# Antibody mutations against a Pseudoxanthomonas phage tail assembly chaperone

The target is a phage tail assembly chaperone from Pseudoxanthomonas: MRISDLHPGDRFKADVTIPLIGASPTTRTLTFRYRDKPALKLFVEKMEQLDDLQMVQEVVLGWDLEDEFTPENIRTFLDHVPEAALCILRTYMRESGLKVPANI

The starting antibody Fv, numbered sequentially along each chain: VH: EVQLVESGGGLVKPGGSLKLSCAASGFTISSRSMSWVRQSPEKRLEWVAEVRRGLGAKYYPDTLTGRFTISRDNAKNTLYLEMTSLRSEDTAMYYCASRERQPEYWGQGTLVTVSA VL: DIVMTQSPSSLAVSVGEKVTMSCRSSQSVLFILLEKDYLAWFQQKPGQSPKMLIYWASNRHSGVPDRFTGSGSGTDFTLTISSVQAEDLAVYYCKQSYDEPTFGGGTKLEIK

Predicted complex (target, then binder):
């Protein structure tokens, strides 16, 4: 077994539980960008300057929604699901092996 | 120079509503995360709401009952806090704050008194 | 919620003396990846709003005099004023922003 066998390659899938207005939460499977520790540090330093749309584009590569994964559809999604960006970010950080500040 | 000026405080009866304003100057309000923090008569500080820079996702403390709504008007460069179903324990000085990464700038506050 | 505990609740000193005050969090506020503590110090002078002095436990905010020093990591933090001035009469608060922001109860500094 090589060191390169100990990580998922360039991406990985994980489930995100997203609260919905007036309904039970929904769970969606997102495809996330794999980052090693140096790359994670650079991302976390950079993301303090990113808005929610930019942040989602930096960490998510695809989703299981029927809509095409495009910047326009990501914006529409975030406009309809106001807490989704935080849920996505926290899932990404947790699945990347980090305990994260809520105010990241 | 960053300046934040709160207004709209006053005396209200329990069960009433009030909308606070925070006029921002020296920066574009959507370029920073904006928040409301209140200070009780006992001098305890409590974070109340945040609206995130950019698209404006809104966040509230887990223990808040959902009676407060943060919003902003980018054309007027103004932050708002709408408070409903007010209670005596909501009596406090309400401060507006901006955050650029970690450094914060606070306004002077506006006093809300909830009393029968 | 992360509970912030400050001590002492008040103290009185003469101008020119060194002052230390403590802030303790119920959980670590250190983000290990960045090696940064999400801990800030605020000063509130009588009749004024709070003003940030320190962020990331030890970084001085713009315009804050060198006599103010923040130190500590994890759960235990200290604000030190190396030579107290008359204008330092205030209540000092710590705040964590690692999780949902919470503030300590304050330390009141009086000048003898």
């Amino acid at each position: 077994m090589r060191i390169s066998d100990l990580h998922p390659g360039d991406r990985f899938k994980a489930d995100v539980t997203i609260p919905l207005i007036g309904a039970s939460p929904t769970t969606r499977t997102l495809t996330f960008r794999y980052r090693d520790k140096p790359a994670l540090k650079l991302f976390v330093e950079k993301m303090e300057q990113l808005d929610d749309l930019q942040m989602v584009q930096e960490v998510v590569l695809g989703w299981d929604l029927e809509d095409e994964f495009t910047p326009e559809n990501i914006r529409t999604f975030l406009d309809h699901v106001p807490e989704a960006a935080l849920c996505i970010l926290r899932t990404y950080m947790r699945e990347s092996g980090l305990k994260v500040p809520a105010n990241i | 120079e960053v300046q934040l000026v709160e207004s709209g405080g006053g005396l209200v009866k329990p069960g009433g509503s009030l909308k606070l304003s925070c006029a921002a100057s020296g920066f574009t309000i959507s370029s920073r995360s904006m928040s409301w923090v209140r200070q009780s008569p006992e001098k305890r500080l409590e974070w109340v709401a945040e609206v995130r820079r950019g698209l404006g996702a809104k966040y509230y403390p887990d223990t808040l009952t959902g009676r407060f709504t943060i919003s902003r008007d980018n054309a007027k460069n103004t932050l708002y806090l709408e408070m409903t179903s007010l209670r005596s324990e909501d009596t406090a000085m309400y401060y507006c704050a901006s955050r650029e990464r970690q450094p914060e700038y606070w306004g002077q506050g506006t006093l809300v008194t909830v009393s029968a | 919620d992360i509970v912030m505990t400050q001590s002492p609740s008040s103290l009185a000193v003469s101008v020119g003396e060194k002052v230390t005050m403590s802030c303790r969090s119920s959980q670590s506020v250190l983000f290990i990846l960045l090696e940064k503590d999400y801990l800030a110090w605020f000063q509130q002078k009588p009749g004024q709003s709070p003003k940030m002095l320190i962020y990331w436990a030890s970084n001085r905010h713009s315009g804050v005099p060198d006599r103010f020093t923040g130190s500590g990591s994890g759960t235990d933090f200290t604000l030190t004023i190396s030579s107290v001035q008359a204008e330092d009469l205030a209540v000092y608060y710590c705040k964590q922003s690692y999780d949902e922001p919470t503030f300590g109860g304050g330390t009141k500094l009086e000048i003898k």

All structures and effects on binding below are a prediction model's plausible guesses, not measurements.

## 1. Heavy-chain R99W + light-chain W56R

This mutant scores below its parent, the starting design. CDR-H3 trades a positive charge for a large aromatic ring, and CDR-L2 does the reverse. Neither antibody is placed reliably on the target, so contacts cannot explain the difference.

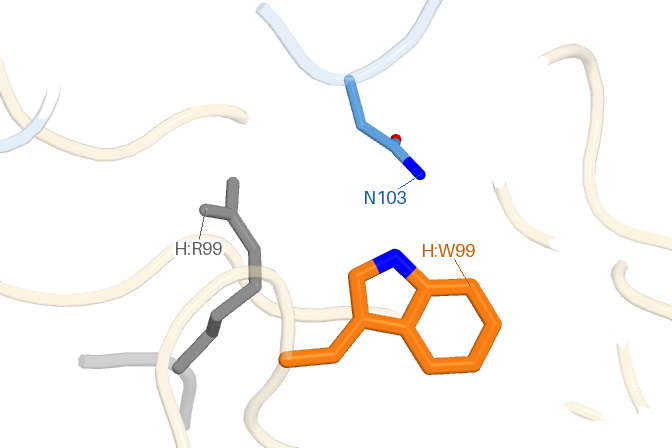
Heavy-chain R99W with target N103, showing the old side chain in gray, the new one in orange and the target in blue. Only one of the repeated predictions is pictured each time, with dashes for its possible hydrogen bonds; some don't hold up in repeat predictions, and the text doesn't count them.

## 2. Light-chain Y98P

Proline here is predicted to impair binding. It removes an aromatic ring from CDR-L3 and restricts the backbone, but with the binding geometry still uncertain, we cannot tell which matters.

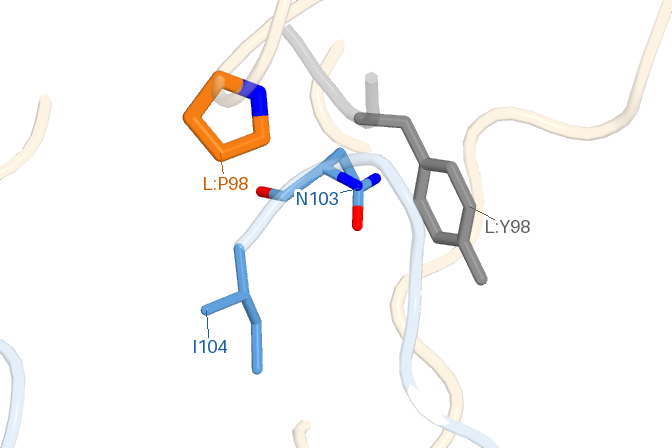
Light-chain Y98P with target N103 and I104, the old binder overlaid on the new pose.

## 3. Light-chain F31S + D37L

The pair is expected to reduce affinity. CDR-L1 loses a ring at one position and exchanges an acid for a hydrophobic side chain at another. No dependable interface emerges.

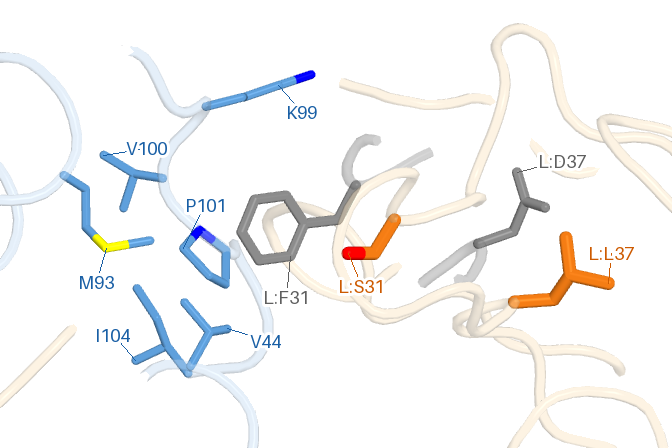
Light-chain F31S + D37L with target residues including V44, M93, K99 and P101.

## 4. Light-chain L33I + S97W + Y98R

This mutant is predicted to bind more weakly than the parent. A subtle change of branching in CDR-L1 accompanies added bulk and positive charge in CDR-L3. The docking stays uncertain, and the three effects cannot be separated.

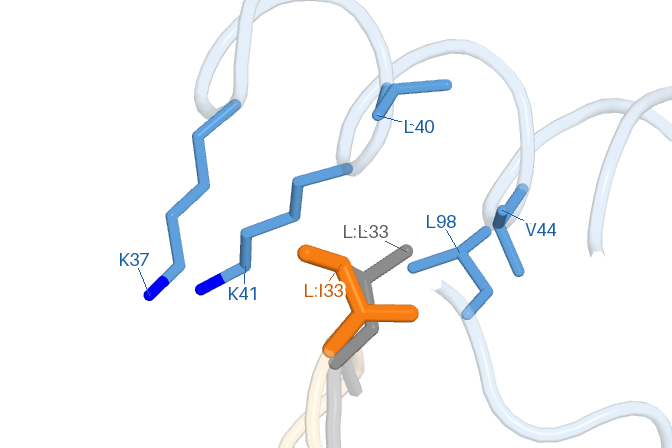
Light-chain L33I with target K37, L40, K41, V44 and L98.

## 5. Heavy-chain R53V + R99Y + R101N

Together these score below the parent. Three arginines in CDR-H2 and CDR-H3 become neutral residues, and shedding that charge does not settle the antibody on a site.

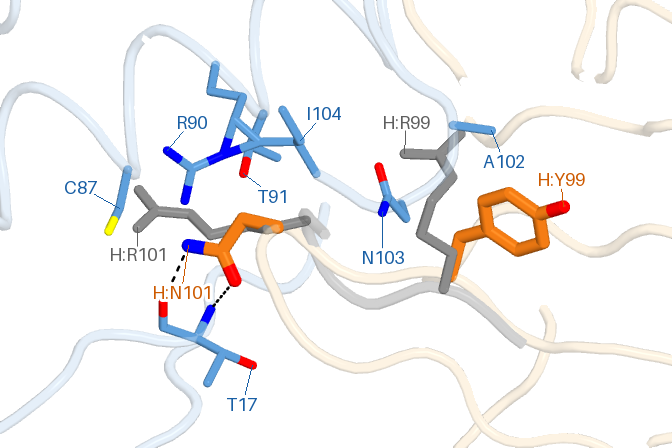
Heavy-chain R99Y + R101N with target residues including R90, T91 and N103, the old binder overlaid on the new pose.

## 6. Heavy-chain G54K + R101G + light-chain F31Y

The combination is predicted to impair binding. In effect, a positive charge moves from CDR-H3 to CDR-H2, while a CDR-L1 ring gains a hydroxyl. There are no trustworthy contacts to interpret, and the starting design remains the parent.

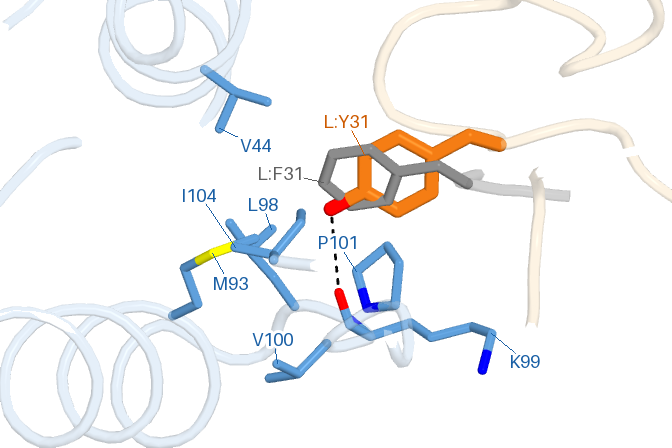
Light-chain F31Y with target residues including V44, M93, K99 and P101.

## 7. Heavy-chain G56N + light-chain L33I

This mutant is predicted to bind more tightly and becomes the parent. The antibody now takes a definite position on the target. Light-chain I33 in CDR-L1 rests against the target's helical K37, L40, K41 and V44 and its loop residue L98. Isoleucine suits such a patch, since lysine stems can extend the nonpolar surface of leucine and valine.

Heavy-chain N56 in CDR-H2 has no consistent target partner here. Even so, we cannot credit light-chain L33I alone: it is not isolated, and it also appears in the lower-scoring mutant 4.

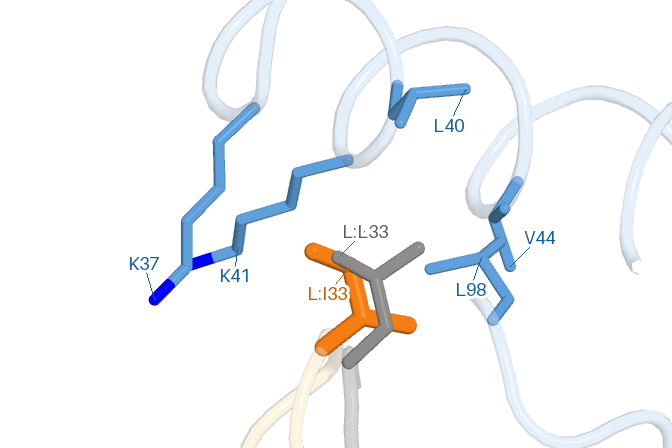
Light-chain L33I among target K37, L40, K41, V44 and L98.

## 8. Heavy-chain S33H + G54S + light-chain F31Y

These mutations are expected to enhance affinity greatly, and all three carry forward. Light-chain F31 lies against target V44 and P101 in the parent. The tyrosine instead leans on target K99 and hydrogen-bonds to its backbone, a bond that phenylalanine's side chain cannot make.

Heavy-chain H33 in CDR-H1 grazes target E48, where serine has no regular contact. Heavy-chain S54 in CDR-H2 brushes target L50 and D52, where glycine brushes only D52. Elsewhere, heavy-chain L55 gains contact with target L89, and heavy-chain W47 and Y59 with target N103. The gain may reflect a better overall fit, especially as light-chain F31Y does not rescue mutant 6.

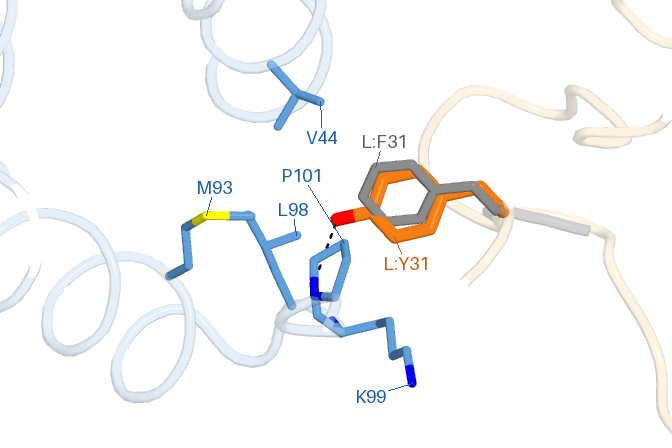
Light-chain F31Y with target V44, M93, L98, K99 and P101.

## 9. Light-chain E100L

The mutant scores above the parent and replaces it. Glutamate at this CDR-L3 position hardly reaches target N103, whereas leucine sits against both A102 and N103 in the target's C-terminal tail. Heavy-chain E50 gains a hydrogen bond to target N103 as heavy-chain W47 loses its contact there. This time a single mutation earns the credit, probably because leucine covers the tail without the cost of burying a charge.

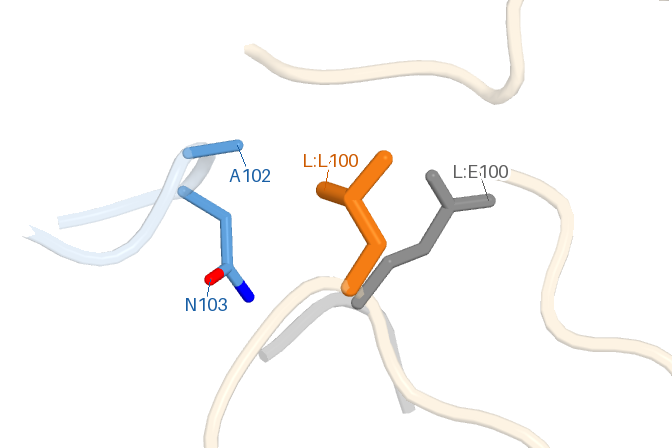
Light-chain E100L beside target A102 and N103.

## 10. Heavy-chain R99K

Predicted binding is essentially unchanged, so the parent stays. Heavy-chain R99 in CDR-H3 forms a salt bridge with target E48, while lysine keeps the charge but finds no lasting partner. This bridge appears dispensable, perhaps because heavy-chain R52 also pairs with target E48.

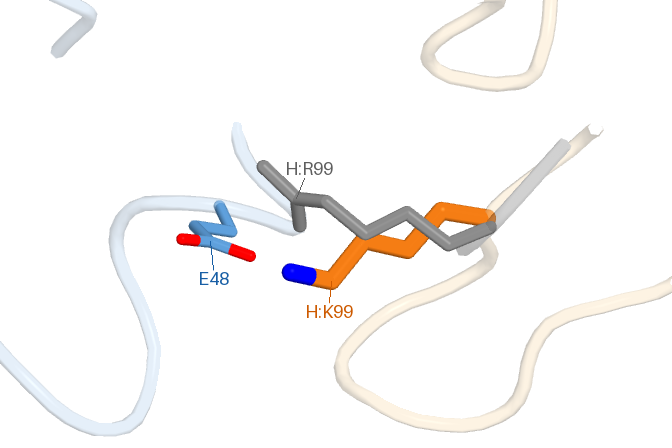
Heavy-chain R99K with target E48.

## 11. Heavy-chain A57G + light-chain P101N

The pair is expected to reduce affinity. In CDR-H2, glycine loses alanine's faint contact with target L86. In CDR-L3, asparagine skims target N103 just as proline does. Light-chain D99 gains packing against target K99, and light-chain L100 a backbone hydrogen bond to target N103, so the contacts do not explain the decline. Both substitutions free the backbone, which may make the loops costlier to order.

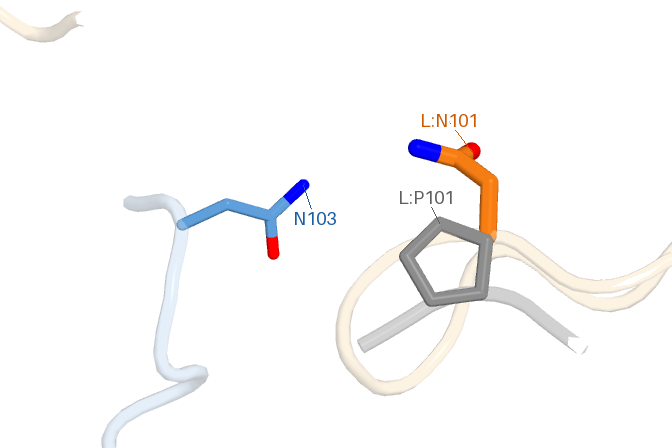
Light-chain P101N with target N103.

## 12. Heavy-chain L55V + E100R + light-chain L100R

This mutant scores far below the parent, and its placement becomes unreliable. In the parent, heavy-chain L55 in CDR-H2 nestles against the target's helical A85, L86 and L89 and makes a backbone hydrogen bond to target D52. Valine may be too short for that hydrophobic patch.

Heavy-chain E100R reverses a CDR-H3 charge at the fringe of target E48, and light-chain L100R puts a charge where leucine covers target A102 and N103. Any of the three could contribute.

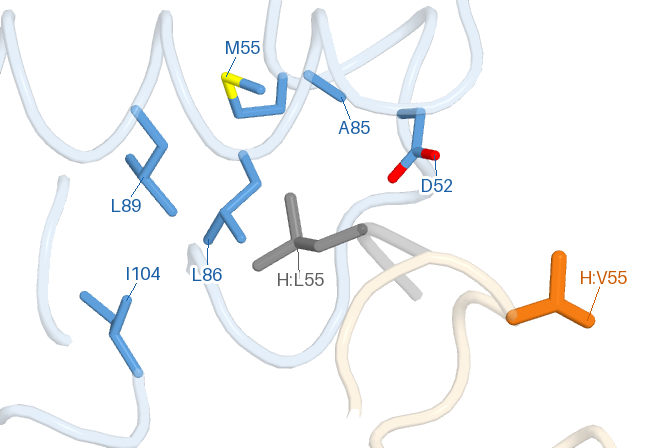
Heavy-chain L55V overlaid on the parent's pose, with target residues including D52, A85, L86 and L89.

## 13. Heavy-chain Y59R + R101Y + light-chain Y31W

The trio is predicted to impair binding severely, leaving no well-defined complex. The parent's heavy-chain Y59 in CDR-H2 lies along target A102, N103 and I104, while heavy-chain R101 only skirts target E45, E48 and Q49. Tryptophan at light-chain position 31 is bulkier than the tyrosine that bonds to the target K99 backbone, and lacks its hydroxyl. Disturbing two holds on the tail is a plausible cause, though neither is tested alone.

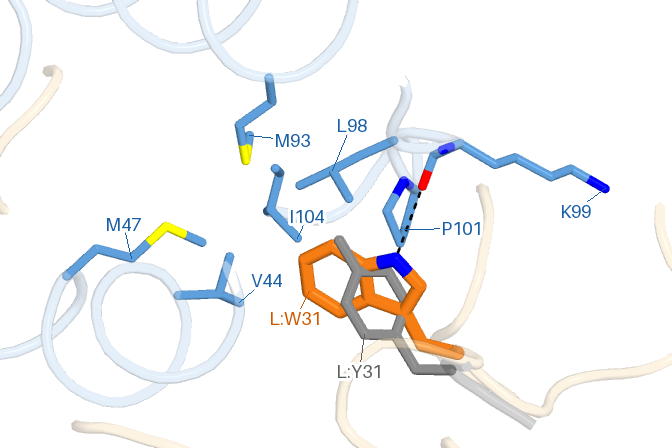
Light-chain Y31W with target residues including V44, M93, L98 and K99.

## 14. Heavy-chain R52Q + light-chain D99S

This mutant is predicted to bind far more weakly, and it no longer docks reliably. In the parent, heavy-chain R52 in CDR-H2 forms a salt bridge with target E48, rests on target I104 and hydrogen-bonds to that residue's backbone. Light-chain D99 in CDR-L3 pairs with target K99 and bonds to the target A102 backbone. The replacements are polar but shorter and neutral, suggesting that charge or reach matters at one or both positions.

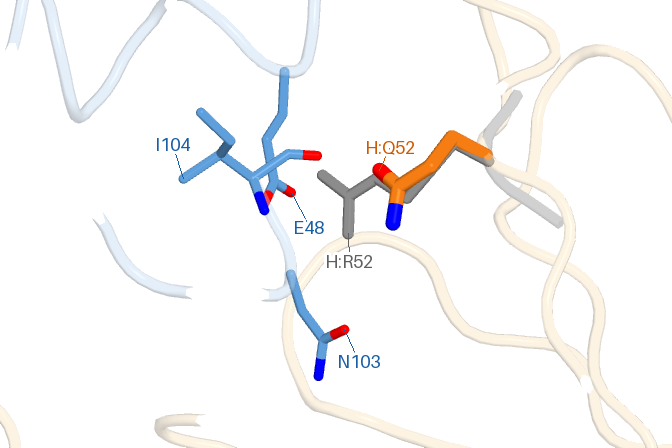
Heavy-chain R52Q with target E48, N103 and I104.

## 15. Heavy-chain L55Y + light-chain Y98E + D99V

These changes are expected to reduce affinity sharply, and the modelled complex becomes uncertain. Tyrosine may crowd the target A85, L86 and L89 patch that leucine fits. Target K99 also loses two light-chain partners, the Y98 ring and the D99 charge. The new glutamate next door is evidently not enough to offset the combined changes.

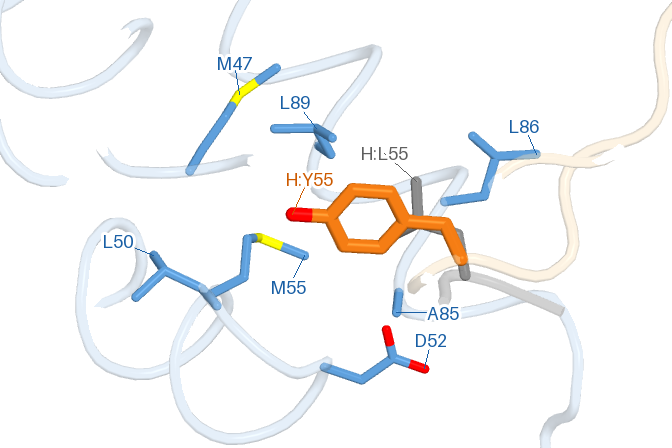
Heavy-chain L55Y with target residues including D52, M55, A85, L86 and L89.

## 16. Heavy-chain E50Y + light-chain L34M

The mutant scores below the parent. In CDR-H2, tyrosine still touches target N103 but gives up glutamate's hydrogen bond, and heavy-chain R52 loses its salt bridge to target E48. In CDR-L1, methionine covers target V44 and E45 as leucine does. The lost polar bonds seem the likelier cause, although the mutations are not separated.

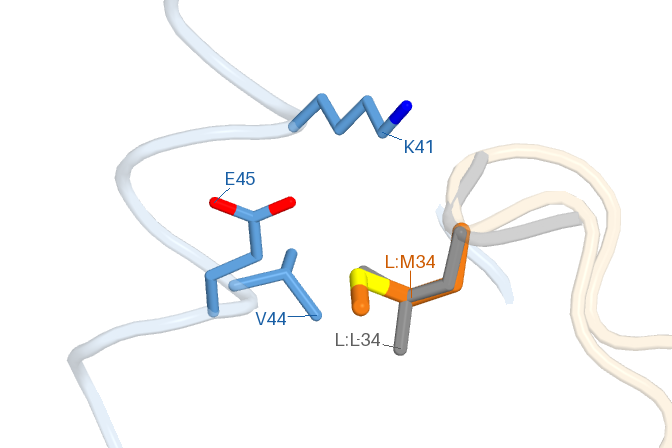
Light-chain L34M with target K41, V44 and E45.

## 17. Heavy-chain S54G + E100H

This pair is predicted to impair binding greatly. The direct losses are small: glycine still grazes target D52 but not L50, and histidine drops a marginal contact with target E48.

Neighbouring residues lose more. Heavy-chain L55 leaves target L89, and heavy-chain N56 loses the packing and hydrogen bond it makes with target P82 in the current parent. A new hydrogen bond from heavy-chain H33 to target E48 does not compensate. Restoring glycine may loosen CDR-H2, though the CDR-H3 mutation could contribute too.

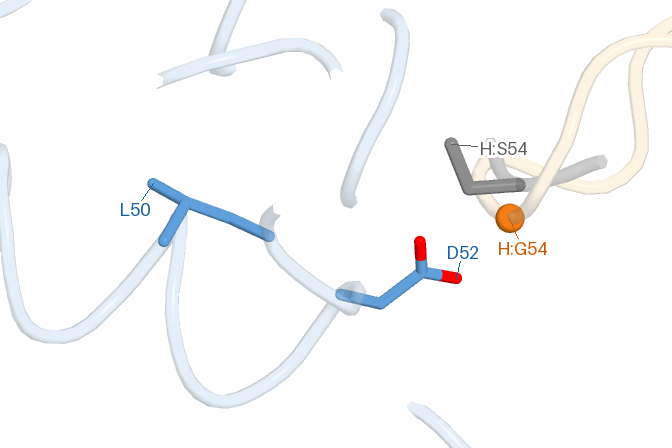
Heavy-chain S54G with target L50 and D52.

## 18. Heavy-chain R53H + light-chain Y98P

The mutant is predicted to bind more weakly than the parent. Histidine preserves arginine's hydrogen bond to the target E48 backbone. Proline abandons tyrosine's contact with target K99, and both it and light-chain D99 form backbone hydrogen bonds to target N103.

Light-chain Y31 shifts from target K99 to V44, losing its hydrogen bond. Heavy-chain E50 loses its bond to target N103, while heavy-chain H33 gains one to target E48. Proline may reshape CDR-L3 unfavorably, which would also fit mutant 2.

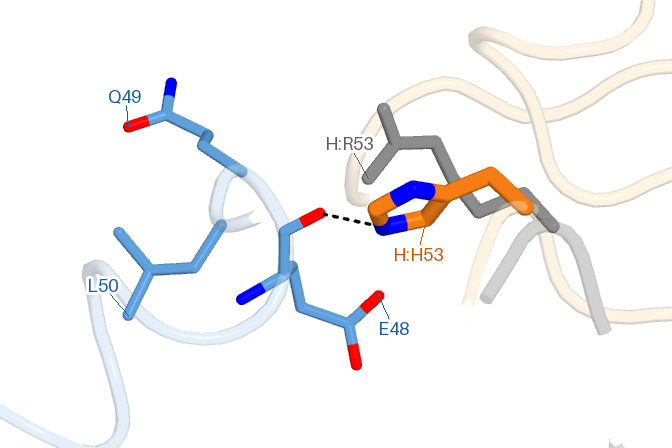
Heavy-chain R53H with target E48, Q49 and L50.

## The resulting design and what the target favors

Mutant 9 is the best overall and scores far above the starting design. It carries heavy-chain S33H + G54S + G56N and light-chain F31Y + L33I + E100L.

Its sequence: VH: EVQLVESGGGLVKPGGSLKLSCAASGFTISSRHMSWVRQSPEKRLEWVAEVRRSLNAKYYPDTLTGRFTISRDNAKNTLYLEMTSLRSEDTAMYYCASRERQPEYWGQGTLVTVSA VL: DIVMTQSPSSLAVSVGEKVTMSCRSSQSVLYIILEKDYLAWFQQKPGQSPKMLIYWASNRHSGVPDRFTGSGSGTDFTLTISSVQAEDLAVYYCKQSYDLPTFGGGTKLEIK

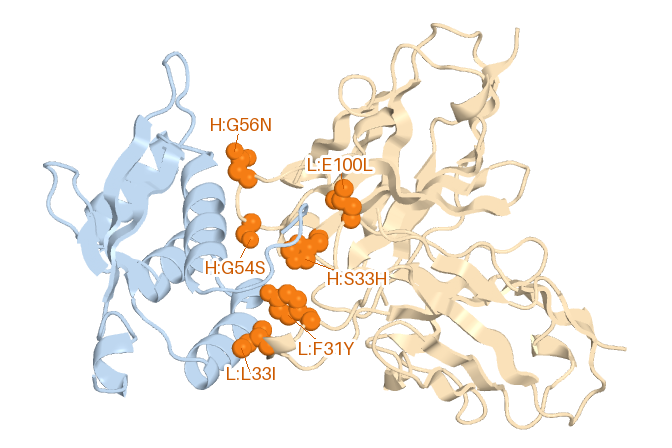
The whole final complex, with the target in pale blue, the binder in pale orange and side chains that differ from the start as orange spheres.

On the target's helices, the predictions favor medium-sized aliphatic side chains: light-chain I33 and L34 around target V44, and heavy-chain L55 on target A85, L86 and L89. The small polar heavy-chain S54 and N56 flank that leucine, with N56 bonding to the target P82 backbone.

Along the target's tail, they favor tyrosines at light-chain 31 and 98 for target K99, and heavy-chain Y59 and light-chain L100 for target A102 and N103. Only that leucine's predicted benefit is isolated by a single mutation. Charged side chains complete the interface: light-chain D99 pairs with target K99, heavy-chain E50 bonds to target N103, and heavy-chain R52 and R53 hold target E48, with R52 also reaching target I104. Heavy-chain position 99 tolerates lysine.

Mostly on the evidence of combined mutations, the predictions advise against neutralizing heavy-chain R52 or light-chain D99, resizing heavy-chain L55, replacing the tail-facing tyrosines, placing a charge at light-chain 100, or adding glycines to CDR-H2.